The surface covered by this nanobody is a set of β-strands on a bacterial DUF177 domain-containing protein, together with a short adjoining loop. It offers backbone groups for hydrogen bonding and a mixture of aromatic, polar and charged side chains.

Target sequence: MSEKKNVLAPFLLAFAGLKEGVHHFNRDISSKFFDAFNYTEFNSAALFVEIDLTKKANMLEVRFTVSGNVRVSCDLTNELFDLPLTPTHEFLVKFGGEFNDENEHLLILPHGSHHLDLAQTLFETIVLAVPQKKVHPGIENGSLQSDLLDRLDKLYPGESINESEITDPRWDALKKLKKD

Starting nanobody sequence: EVQLVESGGGLVQAGGSLRLFCAASGFTYIWPLMAWLRQAPGKRREWVADITYLGRAYYADSVKDRFTISRDNAKNTVSLQMNSLKPEDTAIYFCARTDKTEVDSYVSDIAVFDYWGQGTQVTVSS

Predicted structure:
């Protein structure tokens, strides 16, 4: 069995034997989780997820609550820092003719499915929680001098605040990975 | 050595309020599920509420909207605010913890919980 399957196996949940009601699952999410997705933007990761799965007669309700840190490079200084992340995400799981995950709040599984693979959705939830521009907390807390920020604005006129597109290109890359 | 110590029980008139506390020590895990259960005279121990490490709370129907469970992870405490108390709430209240990574809410099988406090008596007079 590949190392990728071993790392992701805790996120493959067997739901068919569960009774109706709420089920709590806890999982650690380490750097190896992101290695399995070939995602290299985190220097390291130490995250924890609570997964609440509500089983109903004809559908599931799923909620992720994530907490922890990823170690990333500051976009202004290139220094590594720990970025706290606390994303949440919720979606329904319904059953139909074939797999469909095009709606971020609705997952369609084939009839007769017994397992719910949460790894891809969890990966996307975490990565999309990272700001497009990652800055050291000292900059956000106002501990850096304003003239440094002014010099950076002069180097990148029109991009520093409101001129950039609001599209997150990392999302498009994640979608391509899911289709493979 | 995990230890759970309840406090805050006592005698209160119907319609009154009490706040229970559970002080935890000896923890080495970062995500335990904590719960309050109760046992009335002549009855089996029943689940009252639970709260996940990240603060998601679930309640038995009989106490929903009257009781609030909360936790302070920095102090390793869990509390149960009990409002609009009824004589039917009279019981010994137990704090409990599980380190299992898969747990049902509304747990009827108390064997799920790995650690228990000694219990604190709550008596609601009419």
């Amino acid at each position: 069995m590949s190392e990728k399957k071993n790392v992701l196996a805790p996120f493959l949940l067997a739901f068919a034997g569960l009774k109706e009601g709420v089920h709590h699952f806890n999982r650690d999410i380490s750097s190896k989780f992101f290695d399995a997705f070939n995602y290299t933007e985190f220097n390291s990761a130490a995250l924890f997820v609570e997964i609440d799965l509500t089983k109903k007669a004809n559908m599931l309700e799923v909620r992720f609550t994530v907490s922890g840190n990823v170690r990333v490079s500051c976009d202004l200084t290139n220094e590594l820092f720990d970025l706290p992340l606390t994303p949440t995400h919720e979606f329904l799981v319904k059953f139909g003719g074939e797999f469909n995950d095009e709606n971020e709040h609705l997952l369609i599984l084939p009839h007769g499915s017994h397992h719910l693979d949460l790894a891809q959705t969890l990966f996307e939830t975490i990565v999309l929680a990272v700001p497009q521009k990652k800055v050291h907390p000292g900059i956000e807390n106002g501990s850096l001098q304003s003239d440094l920020l002014d010099r950076l604005d002069k180097l990148y006129p029109g991009e520093s605040i409101n001129e950039s597109e609001i599209t997150d290109p990392r999302w498009d890359a994640l979608k391509k990975l899911k289709k493979d | 050595e995990v230890q759970l110590v309840e406090s805050g029980g006592g005698l209160v008139q119907a319609g009154g309020s009490l706040r229970l506390f559970c002080a935890a020590s000896g923890f080495t895990y970062i995500w335990p599920l904590m719960a309050w259960l109760r046992q009335a005279p002549g009855k089996r121990r029943e689940w009252v509420a639970d709260i996940t490490y990240l603060g998601r709370a679930y309640y038995a129907d009989s106490v929903k909207d009257r009781f609030t469970i909360s936790r302070d992870n920095a102090k390793n405490t869990v509390s149960l605010q009990m409002n609009s108390l009824k004589p039917e709430d009279t019981a010994i209240y137990f704090c409990a913890r599980t380190d299992k990574t898969e747990v049902d809410s509304y747990v009827s099988d108390i064997a799920v919980f790995d650690y228990w406090g000694q219990g604190t008596q709550v008596t609601v007079s009419s």

All structures here are computed, and all outcomes are predictions drawn from the modelled interface, not measurements. Residues are numbered sequentially along each chain, not by an antibody scheme.

In the starting design, the binder's CDR3 loop pairs its backbone with target Val22, His24 and Asn26. CDR2 gathers around target Glu50 and Asp52, while CDR1 reaches target His24, Asn26, Asp28 and Phe48. Each round makes replacements in the running best, initially this design, and is compared with it.

## Round 1: Thr101Ser/Asp104Glu

Thr101Ser/Asp104Glu is expected to leave affinity essentially unchanged. Binder Ser101 keeps the backbone hydrogen bond to target Asn26, which needs no particular side chain. The longer Glu104 still rests against target His23 and adds a salt bridge to target Lys19, yet the pair brings no net benefit and is not carried forward.

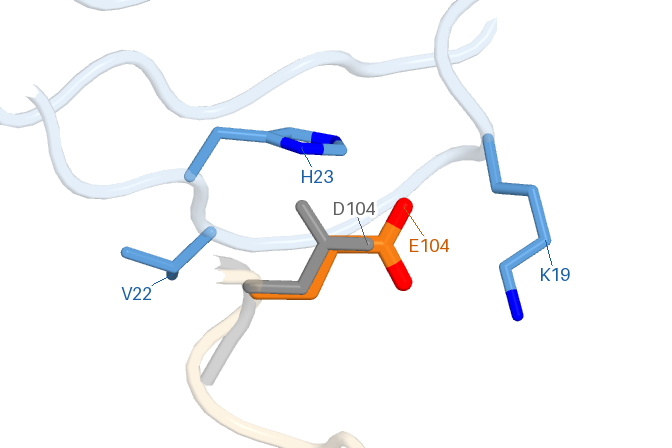
Asp104Glu beside target Lys19, Val22 and His23, with the old side chain in gray, the new one in orange and target residues in blue. These views use one predicted model apiece and draw its polar contacts as dashes; the text follows the consensus of the predictions, so the two can differ.

## Round 2: Tyr53His/Tyr58Ala

Tyr53His/Tyr58Ala is expected to reduce affinity sharply. Binder Tyr53 uses its backbone to bond with target Glu50, whereas Tyr58 lies against target Val22 and His24 and hydrogen-bonds to target Asp52. Alanine has neither ring nor hydroxyl, making it the likelier culprit, but the variant cannot be placed reliably and either replacement may contribute.

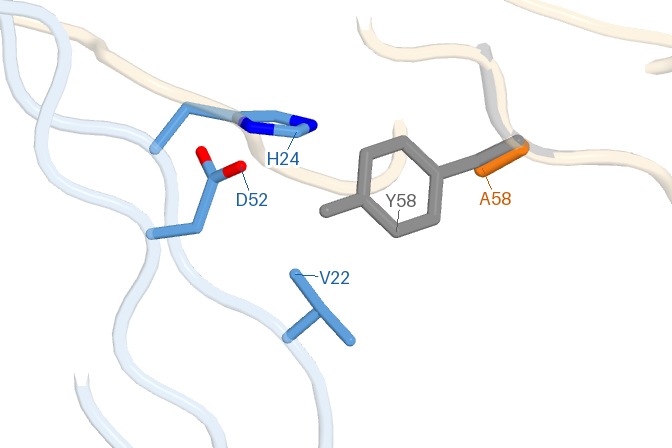
Tyr58Ala with target Val22, His24 and Asp52, the variant superimposed on the earlier design's pose.

## Round 3: Leu33Ser/Thr101Glu

Reduced affinity is expected from Leu33Ser/Thr101Glu. Serine removes the nonpolar bulk that binder Leu33 sets against target His24, and glutamate puts a charge where the binder's backbone meets target Asn26. With no trustworthy model of the complex, the cause remains open.

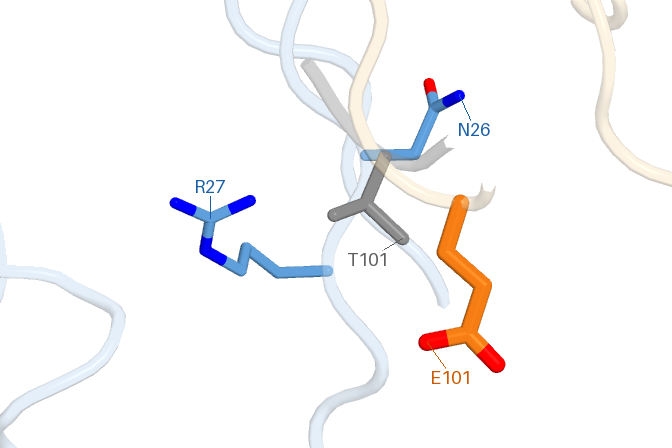
Thr101Glu near target Asn26 and Arg27.

## Round 4: Leu33Thr/Asp50Tyr

Leu33Thr/Asp50Tyr is also expected to reduce affinity. Both binder positions face target His24, which Leu33 contacts and Asp50 only grazes. Shortening one side chain while enlarging the other may spoil the fit around that ring, though the new arrangement is uncertain. The starting design remains the running best.

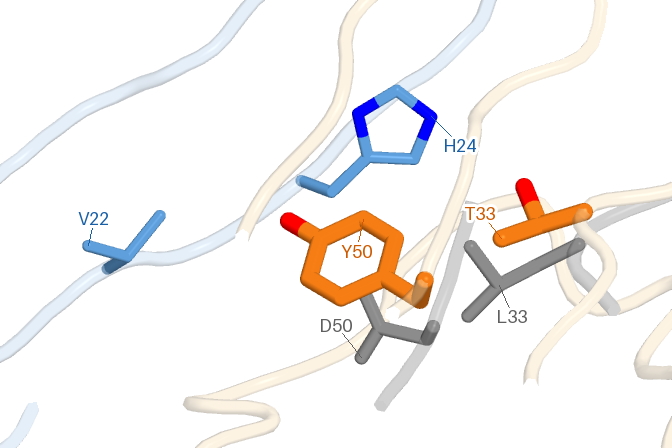
Asp50Tyr and Leu33Thr with target Val22 and His24.

## Round 5: Trp31Arg

Trp31Arg is expected to enhance affinity greatly. The binder's tryptophan lies against target Asn26, Asp28 and Phe48 but offers no countercharge to the aspartate. Arginine keeps the Phe48 contact and forms a salt bridge with Asp28. It probably suits this mixed patch because its long side chain can lie along an aromatic ring while its positive tip meets a carboxylate. This variant becomes the running best.

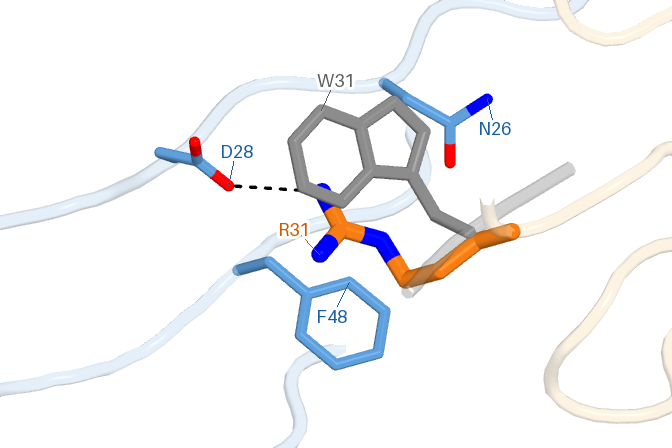
Trp31Arg among target Asn26, Asp28 and Phe48.

## Round 6: Asp50Lys/Glu102Tyr

With Asp50Lys/Glu102Tyr, expected affinity falls steeply. In the running best, binder Asp50 now hydrogen-bonds to target His24, and binder Glu102 leans on target Phe25. Lysine reverses the charge and cannot accept a hydrogen bond, while tyrosine exchanges an acid for a bulky ring. Either could be disruptive, and no dependable bound structure emerges to distinguish them.

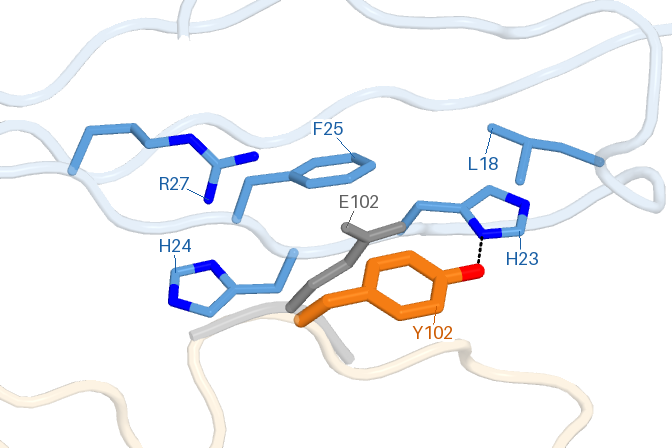
Glu102Tyr near target His23, His24, Phe25 and Arg27.

## Round 7: Glu102Gln/Tyr106Glu

Glu102Gln/Tyr106Glu is expected to reduce affinity. Binder Gln102 preserves the contact with target Phe25. At binder position 106, however, a ring covering target Glu20 and Gly21 gives way to an acid that merely brushes Lys19 and Glu20 in the same loop. Lost coverage is a plausible cause, although removing the charge at position 102 may also matter.

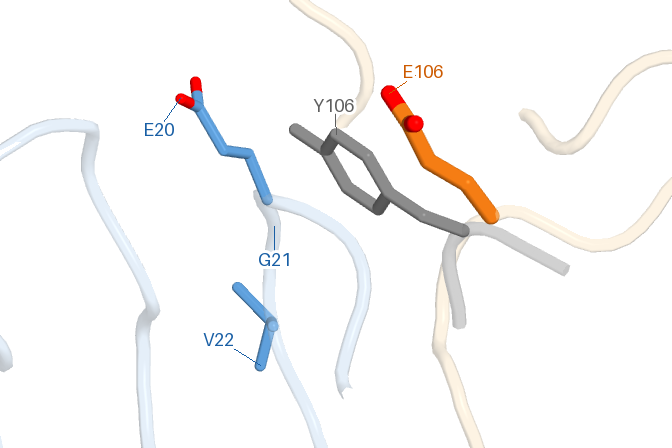
Tyr106Glu beside target Glu20, Gly21 and Val22.

## Round 8: Thr52Tyr

Thr52Tyr is expected to reduce affinity severely. The binder's small threonine sits against target Glu50 and hydrogen-bonds to it. Tyrosine loses that bond and contacts target His24, from which binder Leu33 and Asp50 both disengage. The ring seems too large for this site, and a new salt bridge between binder Arg56 and target Asp52 does not compensate.

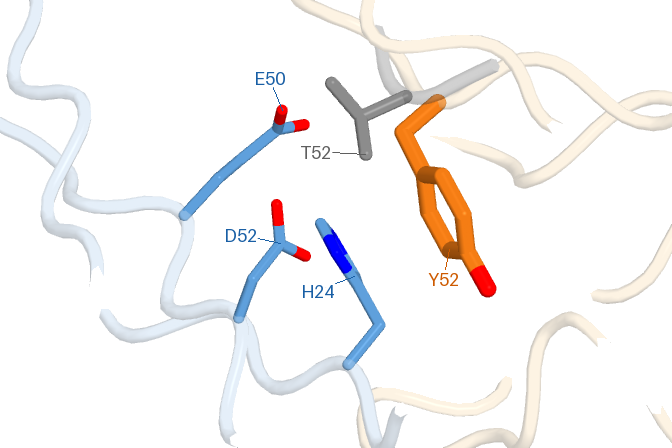
Thr52Tyr with target His24, Glu50 and Asp52.

## Round 9: Leu54Arg/Glu102Leu

For Leu54Arg/Glu102Leu, the expectation is greatly reduced affinity. Binder Leu54 nestles among target Phe48, Glu50, Thr65 and Ser67, a space that may not accommodate a long, charged arginine despite the nearby acid. The other replacement removes a binder carboxylate next to target Phe25. The variant's placement is too uncertain to assign blame.

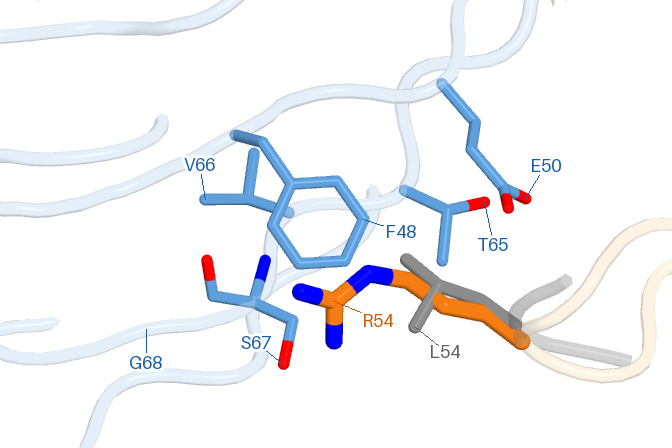
Leu54Arg with target Phe48, Glu50, Thr65 and Ser67, the variant superimposed on the earlier design's pose.

## Round 10: Arg31His

Arg31His is expected to reduce affinity. Histidine still touches target Phe48 but, being shorter and mostly neutral, makes no salt bridge to target Asp28. New links from binder Glu102 to target Arg27 and from binder Ser105 to target His24 do not make up the difference. This supports the inference that charge pairing gives arginine its advantage.

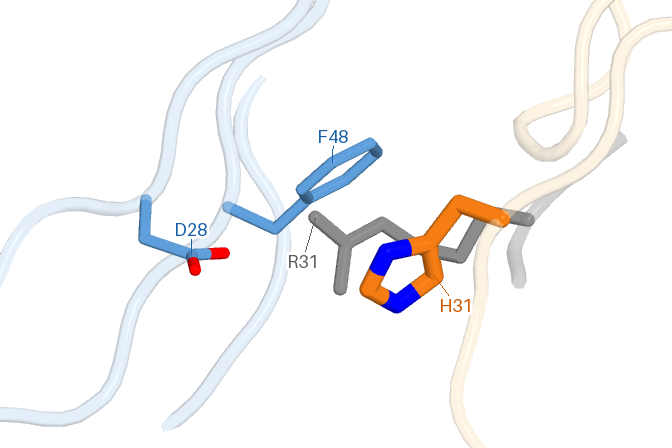
Arg31His beside target Asp28 and Phe48.

## Round 11: Arg31Val/Val103Glu

Arg31Val/Val103Glu brings a large expected reduction in affinity. Binder Val31 reaches neither target Asp28 nor Phe48. CDR3 also appears to slide: binder residue 103 now pairs its backbone with target Asn26 instead of His24, and binder Val107 pairs with target Val22. Meanwhile binder Asp50 lets go of target His24. Losing arginine probably accounts for part of the cost, and the rearrangement may add to it.

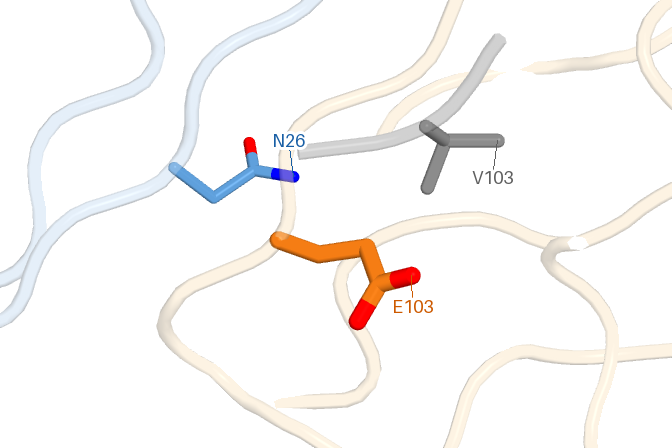
Val103Glu near target Asn26, with the old binder superimposed on the new pose.

## Round 12: Ser105Arg

Ser105Arg is expected to reduce affinity. Arginine retains the backbone pairing with target Val22 and adds a hydrogen bond to target His24 and a salt bridge to target Asp52. However, serine's side-chain bond to the Val22 backbone disappears, as does the hold of binder Asp50 on His24. The added contacts may be worth less than those they displace.

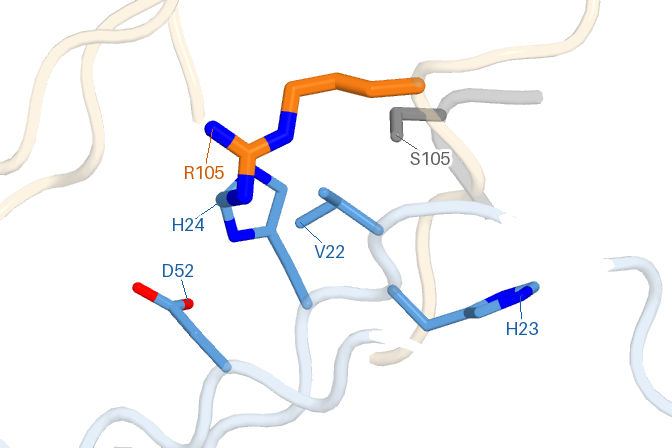
Ser105Arg among target Val22, His23, His24 and Asp52.

## Round 13: Tyr53Phe/Tyr106Arg

Tyr53Phe/Tyr106Arg lowers the expected affinity. Binder Phe53 behaves like the tyrosine, touching target Phe48 and bonding through its backbone to target Glu50. Binder Arg106 keeps contact with target Gly21 but loses Glu20, despite their opposite charges. Together with round 7, this suggests that the target loop prefers a flat ring, though neither round changes position 106 alone.

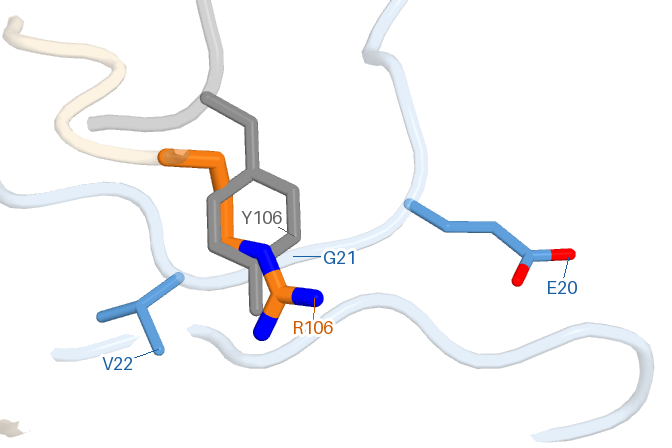
Tyr106Arg beside target Glu20, Gly21 and Val22.

## Round 14: Leu33Val/Leu54Val

Leu33Val/Leu54Val is expected to reduce affinity substantially. Binder Val33 still meets target His24, but Val54 falls short of target Ser67, and the backbone bonds from binder residues 53 and 54 to target Glu50 both vanish. Binder Tyr106 also leaves target Gly21. Valine is shorter than leucine and branches closer to the main chain, which may unseat CDR2. The design from round 5 remains the running best.

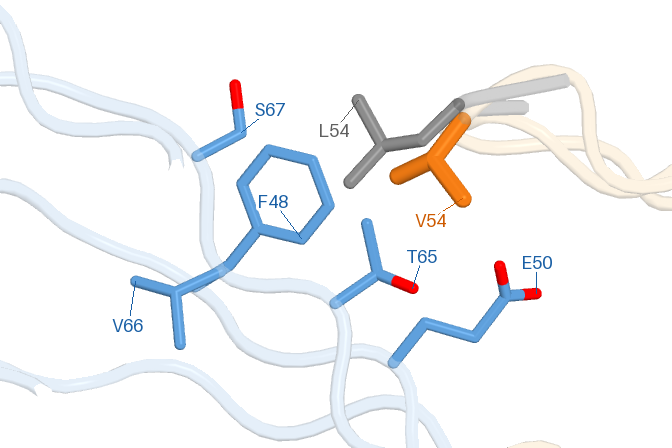
Leu54Val with target Phe48, Glu50, Thr65 and Ser67.

## Round 15: Thr101Ile/Phe113Tyr

Thr101Ile/Phe113Tyr is expected to enhance affinity. Neither new residue has a persistent contact with the target, and binder position 101 gives up its backbone bond to target Asn26. Instead, binder Val107 settles against target Val22 and pairs with its backbone. The benefit may come indirectly from a shift of CDR3, although round 11 indicates that a similar shift is no guarantee. Both replacements enter the running best.

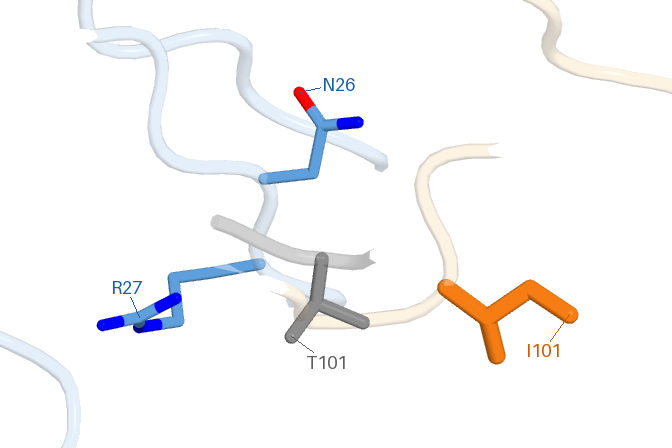
Thr101Ile near target Asn26 and Arg27.

## Round 16: Lys100Leu

With Lys100Leu, reduced affinity is expected. The binder's lysine only skims target Asn26, and leucine makes no lasting contact, while binder Tyr53 gains one with target Phe48. These changes do not explain the result. Lysine is retained.

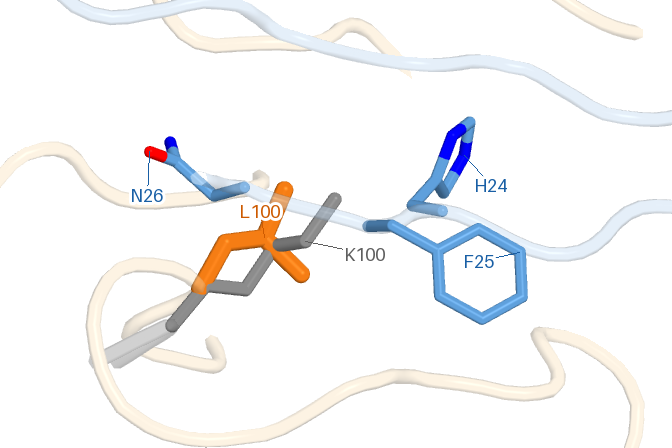
Lys100Leu near target His24, Phe25 and Asn26.

## Round 17: Val103Ala/Ser108Gly

Val103Ala/Ser108Gly is expected to enhance affinity. Binder Val103 grazes target His24, and alanine lightly touches that residue and its neighbours Phe25 and Asn26; binder position 108 has no stable contact before or after. Elsewhere, binder Tyr53 meets target Phe48, binder Val107 meets target His24, and binder Arg56 trades packing against target Thr65 for a salt bridge to target Asp52. Smaller residues may let the loops settle more closely, though their separate effects are unknown. Both are carried forward.

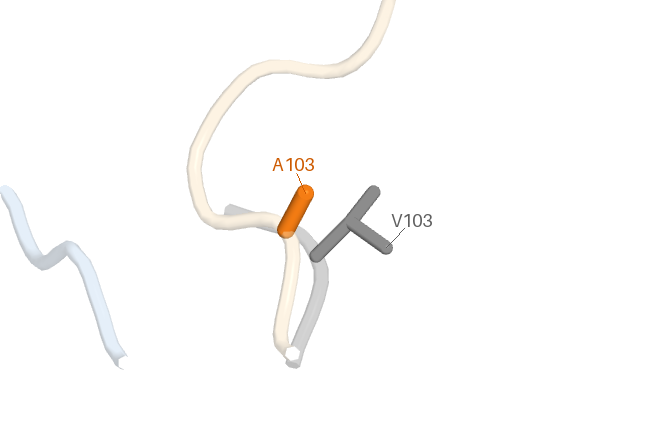
Val103Ala, with no target residue close enough to be drawn.

## The resulting interface

The best design overall is that of round 17, carrying Trp31Arg/Thr101Ile/Val103Ala/Ser108Gly/Phe113Tyr. Its interface is modelled with confidence, and its expected affinity is far above that of the start.

Final nanobody sequence: EVQLVESGGGLVQAGGSLRLFCAASGFTYIRPLMAWLRQAPGKRREWVADITYLGRAYYADSVKDRFTISRDNAKNTVSLQMNSLKPEDTAIYFCARTDKIEADSYVGDIAVYDYWGQGTQVTVSS

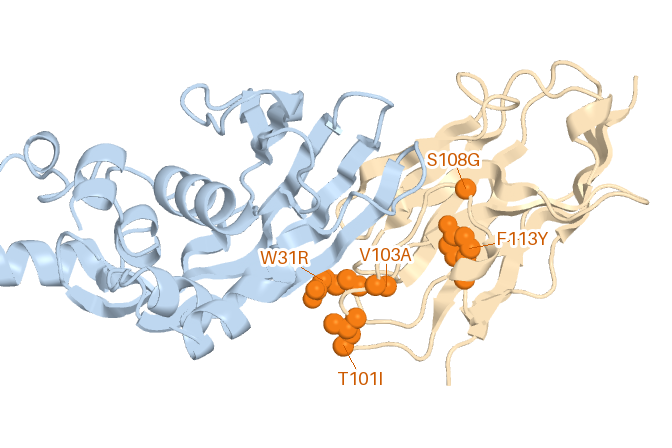
The whole final complex, with the target in pale blue, the binder in pale orange and side chains that differ from the start as orange spheres.

The predictions favor arginine at binder position 31, where one side chain can pair with target Asp28 and lie against Phe48. In CDR2 they favor a small hydrogen-bonding residue at 52 and leucine at 54, with the backbone of 53 and 54 directed at target Glu50. Around target His24, the preferred design keeps a nonpolar Leu33, a hydrogen-bonding Asp50 and an aromatic Tyr58, the last joining binder Arg56 in holding target Asp52. Several of these preferences rest on paired replacements and are correspondingly tentative.

In CDR3, the favored arrangement pairs the backbones of binder Ser105 and Val107 with target His24 and Val22, bridges binder Asp104 to target Arg27, and spreads binder Tyr106 over the target loop, with small residues at binder positions 103 and 108. The predictions argue against bulk at 52, removing the charge at 31, and combinations that replace the leucines at 33 and 54 or the rings at 58 and 106. They also discourage adding a salt bridge at the expense of the existing hydrogen bonds to target His24 and Glu50.